# Side-chain replacements in a nanobody against an S4 domain protein

The target is an RNA-binding S4 domain-containing protein from Eubacteriales.

Target sequence: MEKQEKEIIIKTEYIKLDSFLKLSNICSSGGEAKMRILDGEFKVDGEVCLQRGKKLRPGMKVNAEGAEYIIKAEENKP

Starting nanobody, numbered sequentially along the chain: EVQLVESGGGLVQTGGSLRLSCTASGSILIFNLMGWYRQVPGTQYELVAGILRNGTKSYEDSVKGRFTISRDNAKNTLYLQMNSLKPEDTGMYYCAGFLRRLNLESWGQGTQVTVSS

Structure prediction before any mutation:
């Protein structure tokens, strides 16, 4: 199966890992996100991340469920 | 049920070091994850450092390079070496273990770390 690459656009300086998992619909709740993060299911920039509050900024990558998500800033910050 | 007891907190000057210990009443290898949490005033607890059963470690960004988590499985003890301490590191530090199979969390009572200017 081909590995998926996806983009998530944020309007803020950063998004926390647990919020990202909810925004991207990888997790349906904060409780699900907590448990799966603490199981080591997710990588940030190639390293397993156990911190729910990990700040994800434009250019960073999250690996989840066989897909790679890149965090992007909203274009044309005037 | 495994009980966790922290020790090693105290008062230290900026730039100083502390070593926290967390002794378990039973085998720490039952936990899928053990870690150190700290409570930030007005917010929920945040995982400062964690170690998975397989030895994989993870750290909060603000402590990377300064804090080291380790364990001694024979002594059923989890450690946090805290170097180059800053006033921002002040808080109550908790040892916790998570056992996914039973959906159980074990928490210690906490140990206070205070870093003076």
């Amino acid at each position: 199966m081909e590995k998926q690459e996806k983009e998530i656009i944020i309007k803020t300086e950063y998004i926390k890992l647990d919020s990202f998992l909810k925004l991207s619909n990888i997790c349906s709740s904060g409780g699900e996100a907590k448990m799966r993060i603490l199981d080591g299911e997710f990588k940030v920039d190639g390293e397993v991340c156990l911190q729910r509050g990990k700040k994800l900024r434009p250019g960073m990558k999250v690996n989840a469920e066989g897909a790679e998500y890149i965090i992007k800033a909203e274009e044309n910050k005037p | 049920e495994v009980q966790l007891v922290e020790s090693g907190g105290g008062l230290v000057q900026t730039g100083g070091s502390l070593r926290l210990s967390c002794t378990a009443s039973g085998s720490i290898l039952i936990f899928n994850l053990m870690g150190w949490y700290r409570q930030v005033p007005g917010t929920q607890y945040e995982l400062v450092a964690g170690i998975l059963r397989n030895g994989t470690k993870s750290y909060e960004d603000s402590v990377k390079g300064r804090f080291t988590i380790s364990r001694d499985n024979a002594k059923n003890t989890l450690y946090l070496q805290m170097n180059s301490l800053k006033p921002e590191d002040t808080g109550m530090y908790y040892c916790a273990g998570f056992l996914r199979r039973l959906n159980l969390e074990s928490w210690g009572q906490g140990t206070q770390v205070t870093v003076s200017s």

All structures and binding outcomes here are computed predictions, and none comes from an experiment.

Round 1. Changing the binder's leucine 33 to methionine, in CDR1, has a positive predicted effect. Leu33 rests against the target's helical Leu38, while Met33 also reaches Leu50 in a target loop. The longer, flexible chain may help by spanning both hydrophobic residues. Binder Arg100 also gains a salt bridge to target Glu41. This variant becomes the baseline.

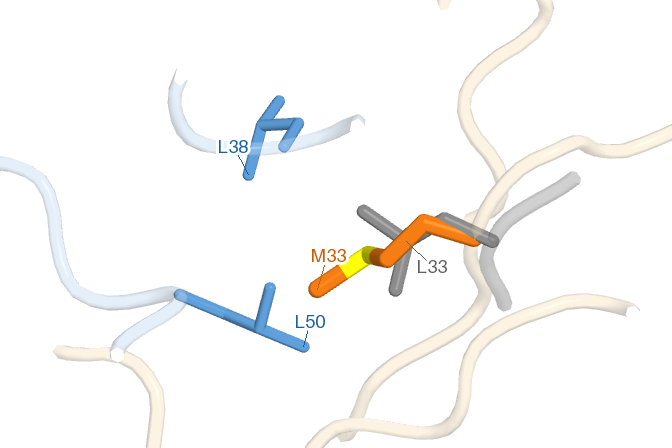
Leucine 33 to methionine beside target Leu38 and Leu50, with the old side chain gray, the new one orange and target residues blue. In every panel, a dashed line is a polar contact in that particular model; some don't hold up in repeat predictions, and the text doesn't count them.

Round 2. With threonine 56 to serine and serine 58 to tryptophan in CDR2, plus arginine 100 to leucine in CDR3, the nanobody is predicted to bind far worse. The original CDR2 pair touches target Val48 and Leu50, and Arg100 forms salt bridges with target Asp39 and Glu41. The variant cannot be placed reliably. Crowding at 58 and lost charge at 100 are both plausible causes.

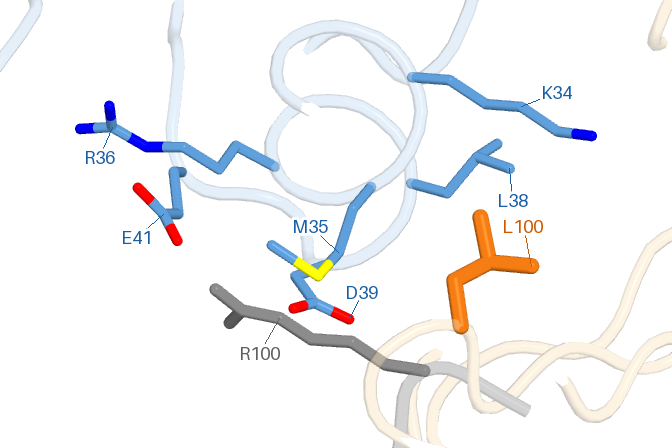
Arginine 100 to leucine near target Met35, Asp39 and Glu41.

Round 3. Asparagine 103 to glutamine, in CDR3, leaves predicted binding about the same. Asn103 lies against target Met35, which the longer amide only grazes. Target Gln51 gains a hydrogen bond from binder Ser58 but loses contact with binder Glu60. These shifts may cancel, and the baseline keeps Asn103.

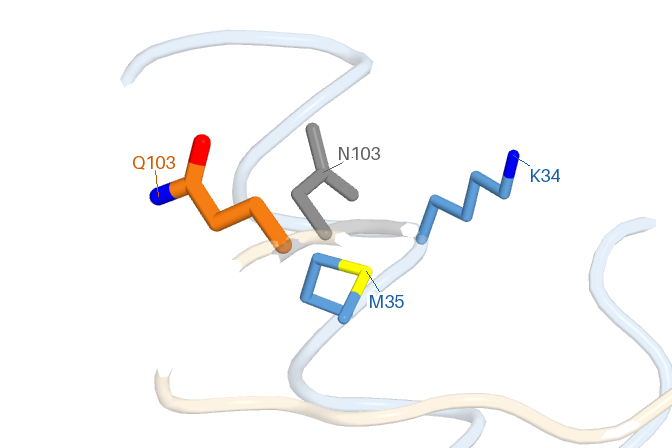
Asparagine 103 to glutamine beside target Lys34 and Met35.

Round 4. The predicted effect of serine 58 to glycine, in CDR2, is strongly negative. Ser58 hydrogen-bonds to the backbone of target Val48 and sits against Leu50, whereas glycine yields no dependable complex. This single replacement suggests that the small hydroxyl side chain helps anchor the target loop, so serine stays.

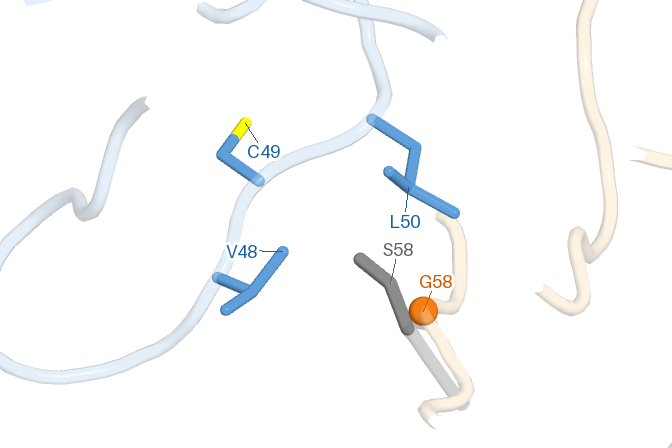
Serine 58 to glycine beside target Val48, Cys49 and Leu50.

Round 5. Taking leucine 52 to lysine, in CDR2, gives a design predicted to bind much worse. Leu52 makes a hydrophobic contact with target Leu50, and the lysine variant has no trustworthy placement. A charge is probably costly against this nonpolar surface, where it would have to shed water.

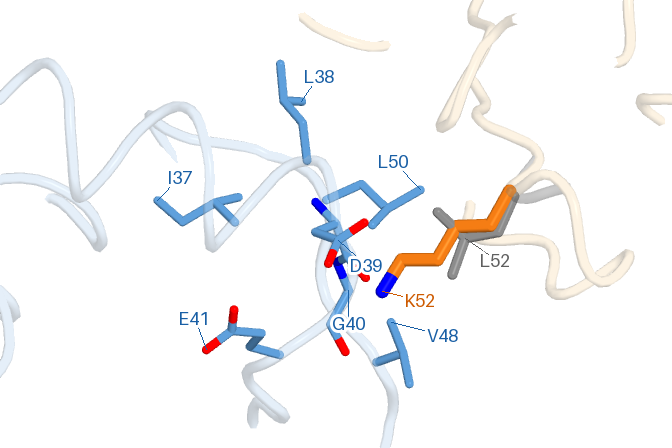
Leucine 52 to lysine, overlaid on the baseline pose near target Leu38 and Leu50.

Round 6. Leucine 52 to phenylalanine in CDR2, with phenylalanine 98 to glycine and glutamate 105 to glutamine in CDR3, has a large negative predicted effect. In the baseline, Leu52 meets target Leu50, Phe98 covers target Lys34, Met35 and Leu38, and Glu105 pairs with that lysine. No credible complex emerges. Added bulk, a missing ring and a neutralized charge could each contribute.

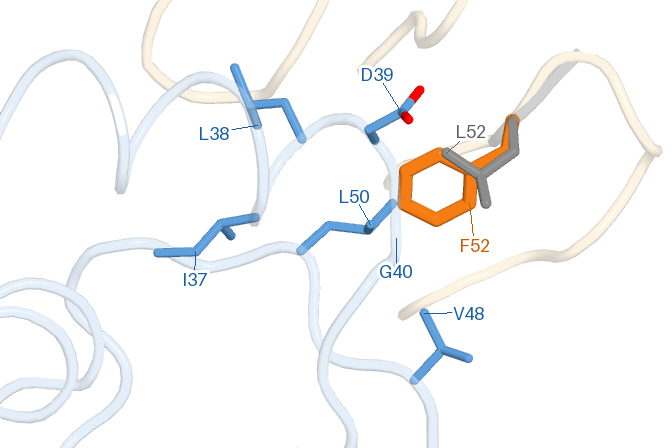
Leucine 52 to phenylalanine, overlaid on the baseline pose near target Leu38, Val48 and Leu50.

Round 7. After the CDR1 replacement of asparagine 32 to leucine, predicted binding is essentially unchanged. Both side chains only skim target Asp39, suggesting a peripheral position. Binder Arg100 loses its packing against Asp39 and its salt bridge to target Glu41, so that bridge may matter little. The baseline retains Asn32.

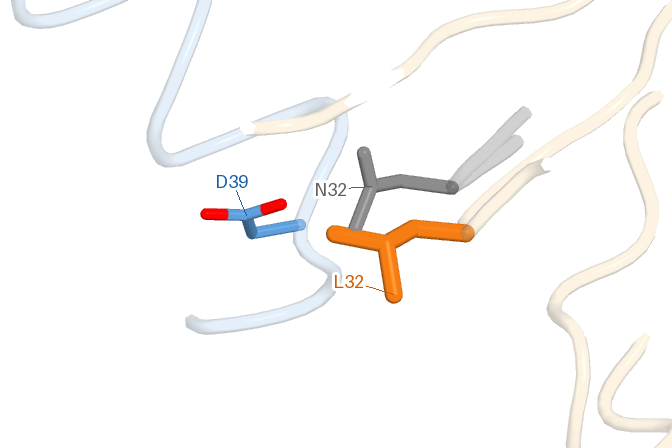
Asparagine 32 to leucine beside target Asp39.

Round 8. A variant combining glycine 50 to glutamate and leucine 52 to threonine in CDR2 with arginine 100 to tyrosine in CDR3 is predicted to bind far worse. Its position on the target is uncertain. Judging from the baseline, it puts a charge near target Leu50, shrinks that residue's hydrophobic partner and removes the positive charge facing target Asp39. The individual costs cannot be separated.

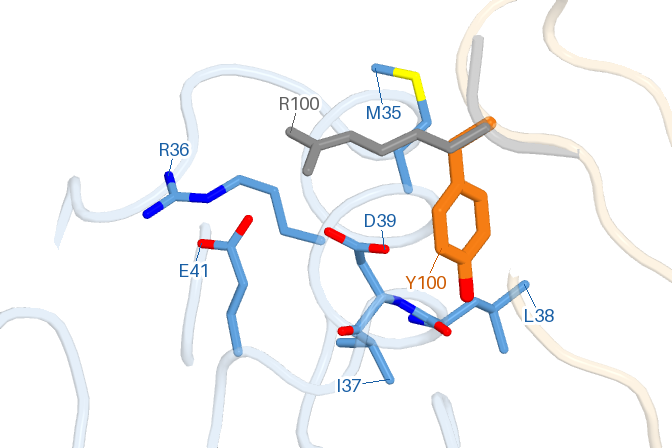
Arginine 100 to tyrosine, overlaid on the baseline pose near target Met35, Asp39 and Glu41.

Round 9. For glutamate 105 to threonine, in CDR3, the predicted effect is strongly negative. Glu105 lies along target Lys34 and forms a salt bridge with it, while the variant finds no convincing binding mode. Short, neutral threonine probably supplies neither the reach nor the attraction.

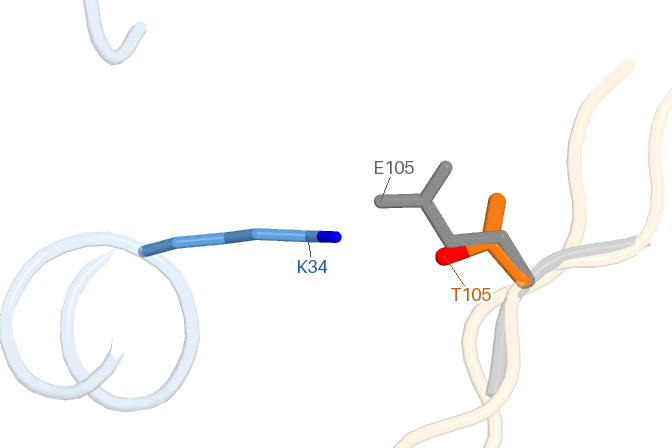
Glutamate 105 to threonine, overlaid on the baseline pose beside target Lys34.

Round 10. With glycine 50 to arginine, in CDR2, the design is predicted to bind much worse. The binder's Gly50 scarcely contacts the target's Leu50, and no reliable structure shows where arginine would go. Glycine may be useful for the room it leaves, which a long, charged side chain would fill. The baseline is still the design from round 1.

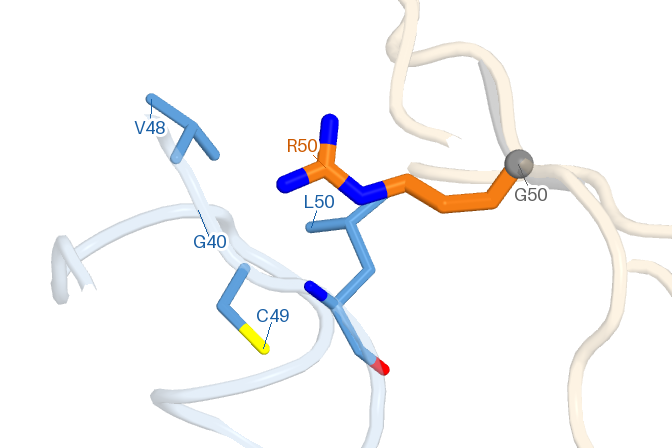
Glycine 50 to arginine, overlaid on the baseline pose near target Val48, Cys49 and Leu50.

Round 11. Changing phenylalanine 98 to tyrosine, in CDR3, gives a nanobody predicted to bind far better. The ring's contacts narrow from target Lys34, Met35 and Leu38 to Leu38 alone, but its neighbors engage the helix. Binder Asn103 now hydrogen-bonds to the backbone of target Gly31 and, through its own backbone, to Lys34, while binder Arg100 settles against Met35. The added hydroxyl may reseat CDR3, outweighing the loss of Arg100's bridge to target Glu41 and of binder Leu47's packing against target Gln51. Tyr98 joins the baseline.

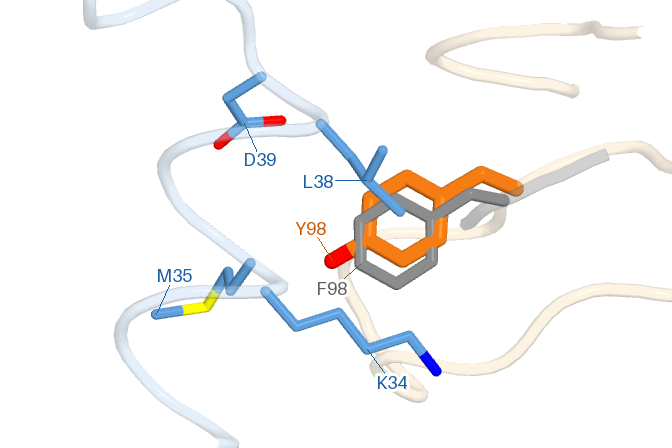
Phenylalanine 98 to tyrosine beside target Lys34, Met35 and Leu38.

Round 12. Methionine 33 to tryptophan, threonine 56 to valine and tyrosine 98 to methionine, one in each CDR, together have a strongly negative predicted effect. Met33 and Tyr98 share target Leu38, and Thr56 touches target Val48. The variant lacks a dependable pose. Reshaping both of these partners of Leu38 may spoil the fit, though no replacement is isolated.

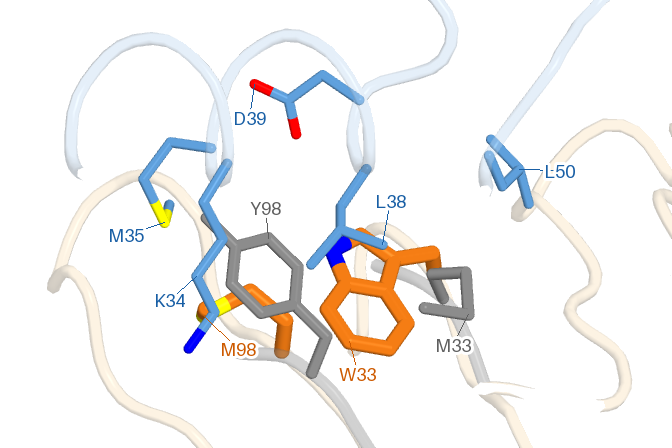
Methionine 33 to tryptophan and tyrosine 98 to methionine near target Met35, Leu38 and Leu50.

Round 13. The design with isoleucine 51 to methionine and leucine 52 to methionine in CDR2, plus tyrosine 98 to phenylalanine in CDR3, is predicted to bind worse. Position 51 remains marginal, and Met52 keeps target Leu50 while trading Asp39 for Gly40. Binder Arg100 regains its bridge to target Glu41, but binder Asn103 loses both hydrogen bonds. This mirrors round 11 and points toward the missing hydroxyl, although the methionines may also matter.

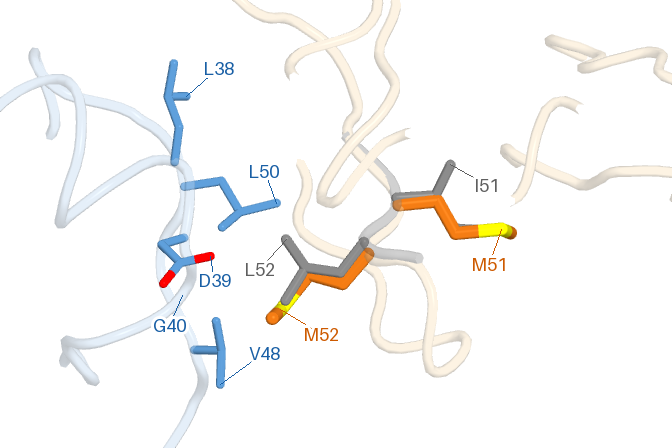
Leucine 52 to methionine and isoleucine 51 to methionine near target Asp39, Gly40 and Leu50.

Round 14. Combining isoleucine 51 to leucine and tyrosine 59 to leucine in CDR2 with arginine 100 to lysine in CDR3 has a positive predicted effect. Positions 51 and 59 still only brush target Leu50 and Gln51, respectively. Lys100, like arginine, lies against target Met35 and forms a salt bridge with Asp39. The contacts do not explain the gain, and all three replacements enter the baseline together.

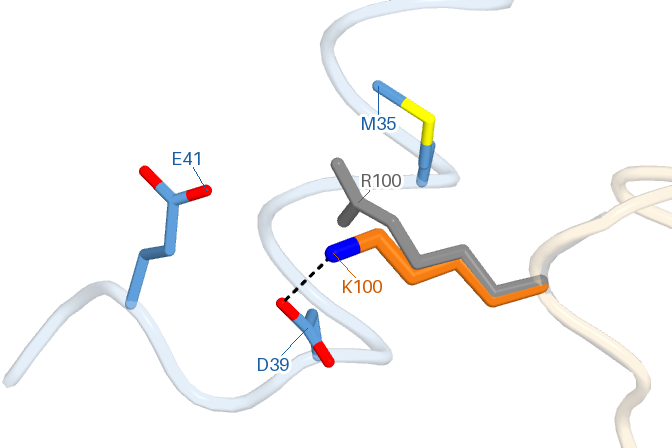
Arginine 100 to lysine beside target Met35, Asp39 and Glu41.

Round 15. Tyrosine 98 to aspartate, in CDR3, yields a variant predicted to bind far worse. The short carboxylate hardly reaches target Leu38 and is a poor match for its hydrocarbon side chain. Binder Asn103 loses its hold on target Gly31, Lys34 and Met35, again suggesting that tyrosine supports the surrounding loop. A new hydrogen bond from binder Asn32 to target Asp39 does not compensate.

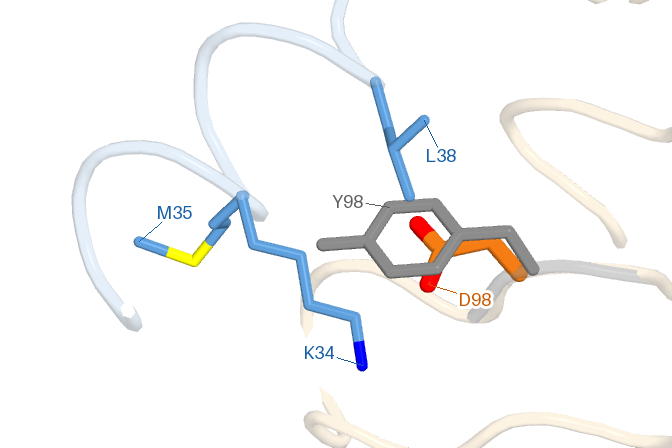
Tyrosine 98 to aspartate beside target Lys34, Met35 and Leu38.

Round 16. Three CDR3 replacements, tyrosine 98 to isoleucine, lysine 100 to methionine and asparagine 103 to aspartate, have a negative predicted effect. Ile98 loses target Leu38. Met100 picks it up but cannot form a salt bridge with target Asp39, which also loses contact with binder Leu52. Asp103 lacks both of asparagine's hydrogen bonds. The new hydrophobic contact apparently cannot repay these combined losses.

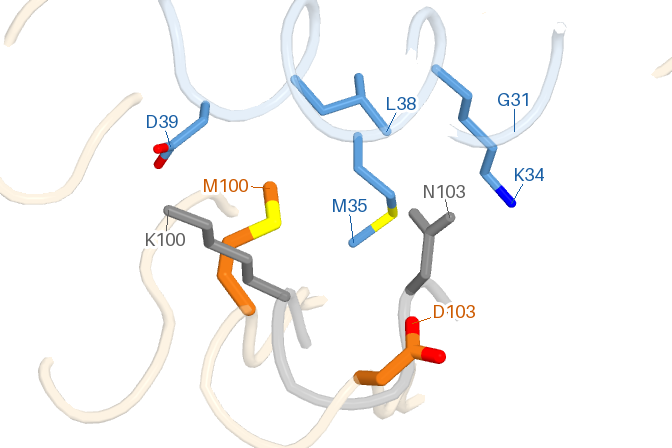
Lysine 100 to methionine and asparagine 103 to aspartate near target Gly31, Met35, Leu38 and Asp39.

Round 17. With glutamate 105 to leucine, in CDR3, the nanobody is predicted to bind worse. The salt bridge to target Lys34 gives way to a nonpolar contact with Leu38, and binder Leu52 separates from target Asp39. Together with the threonine result, on an earlier baseline, this suggests that the negative charge matters here.

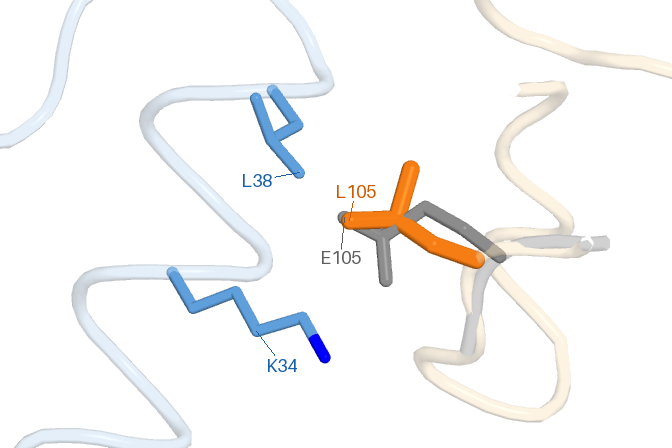
Glutamate 105 to leucine beside target Lys34 and Leu38.

Round 18. The predicted effect of asparagine 103 to histidine, in CDR3, is negative. The ring still meets target Met35, but the hydrogen bonds to Gly31 and Lys34 disappear. Binder Lys100 also loses Met35, and binder Leu52 loses target Asp39. Although histidine can form hydrogen bonds, its shape probably fits this site less well than the compact amide.

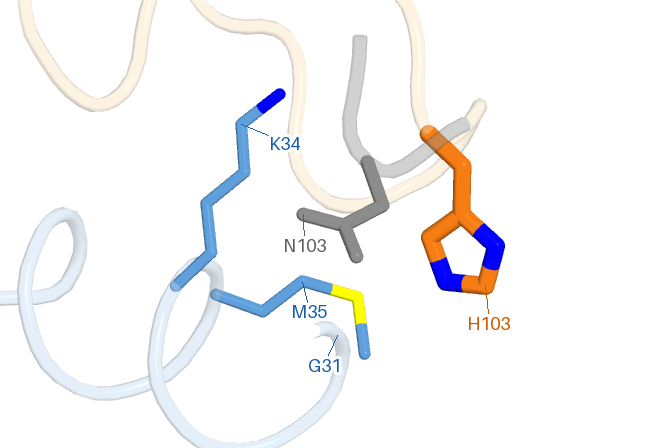
Asparagine 103 to histidine beside target Gly31, Lys34 and Met35.

Round 19. Methionine 33 to tyrosine in CDR1, with leucine 52 to isoleucine and serine 58 to phenylalanine in CDR2, gives a design predicted to bind much worse. In the baseline, Met33 touches target Leu38, Leu52 touches target Asp39 and Leu50, and Ser58 hydrogen-bonds with target Val48, Leu50 and Gln51. The variant cannot be positioned with confidence. Losing serine's hydroxyl and adding two rings are plausible causes, and the baseline stands.

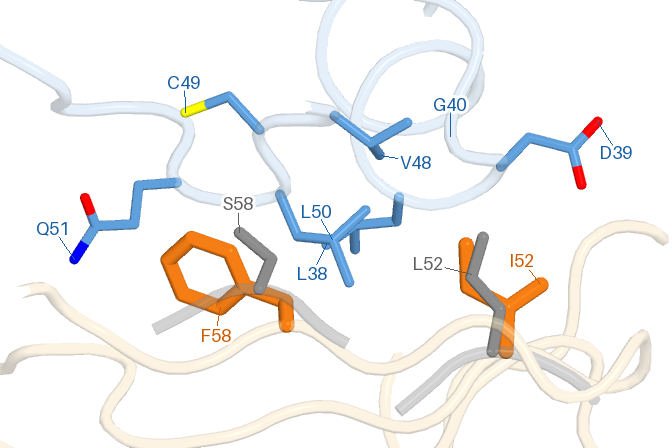
Serine 58 to phenylalanine and leucine 52 to isoleucine near target Asp39, Val48, Leu50 and Gln51.

The best design overall comes from round 14 and is predicted to bind far better than the start, with a confidently modelled interface. It carries leucine 33 to methionine, isoleucine 51 to leucine, tyrosine 59 to leucine, phenylalanine 98 to tyrosine and arginine 100 to lysine.

Final sequence: EVQLVESGGGLVQTGGSLRLSCTASGSILIFNMMGWYRQVPGTQYELVAGLLRNGTKSLEDSVKGRFTISRDNAKNTLYLQMNSLKPEDTGMYYCAGYLKRLNLESWGQGTQVTVSS

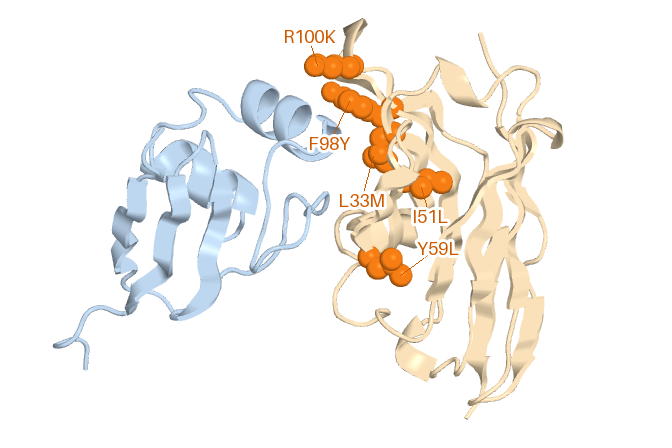
The final complex, with the target pale blue, the binder pale orange and side chains that differ from the start as orange spheres.

Against the target's helical surface, the predictions favor a mix of hydrophobic and polar partners. Flexible Met33 and aromatic Tyr98 on the binder cover target Leu38, and tyrosine appears to help binder Asn103 hydrogen-bond to target Gly31 and Lys34. Complementary charges flank them: glutamate at 105 for target Lys34 and, less directly tested, a positive side chain at 100 for target Asp39.

At the target loop around Leu50, the predictions favor hydrophobic leucine at binder position 52, small hydrogen-bonding serine at 58 and glycine at 50. Binder Thr56 touches target Val48. The framework adds untested contacts, from Leu47 and Glu60 to target Gln51, Asp61 to target Lys54, and Lys64 to target Glu47. The predictions disfavor charges at binder positions 50, 52 or 98, neutralizing 105, and giving up the hydrogen bonds at 58 or 103.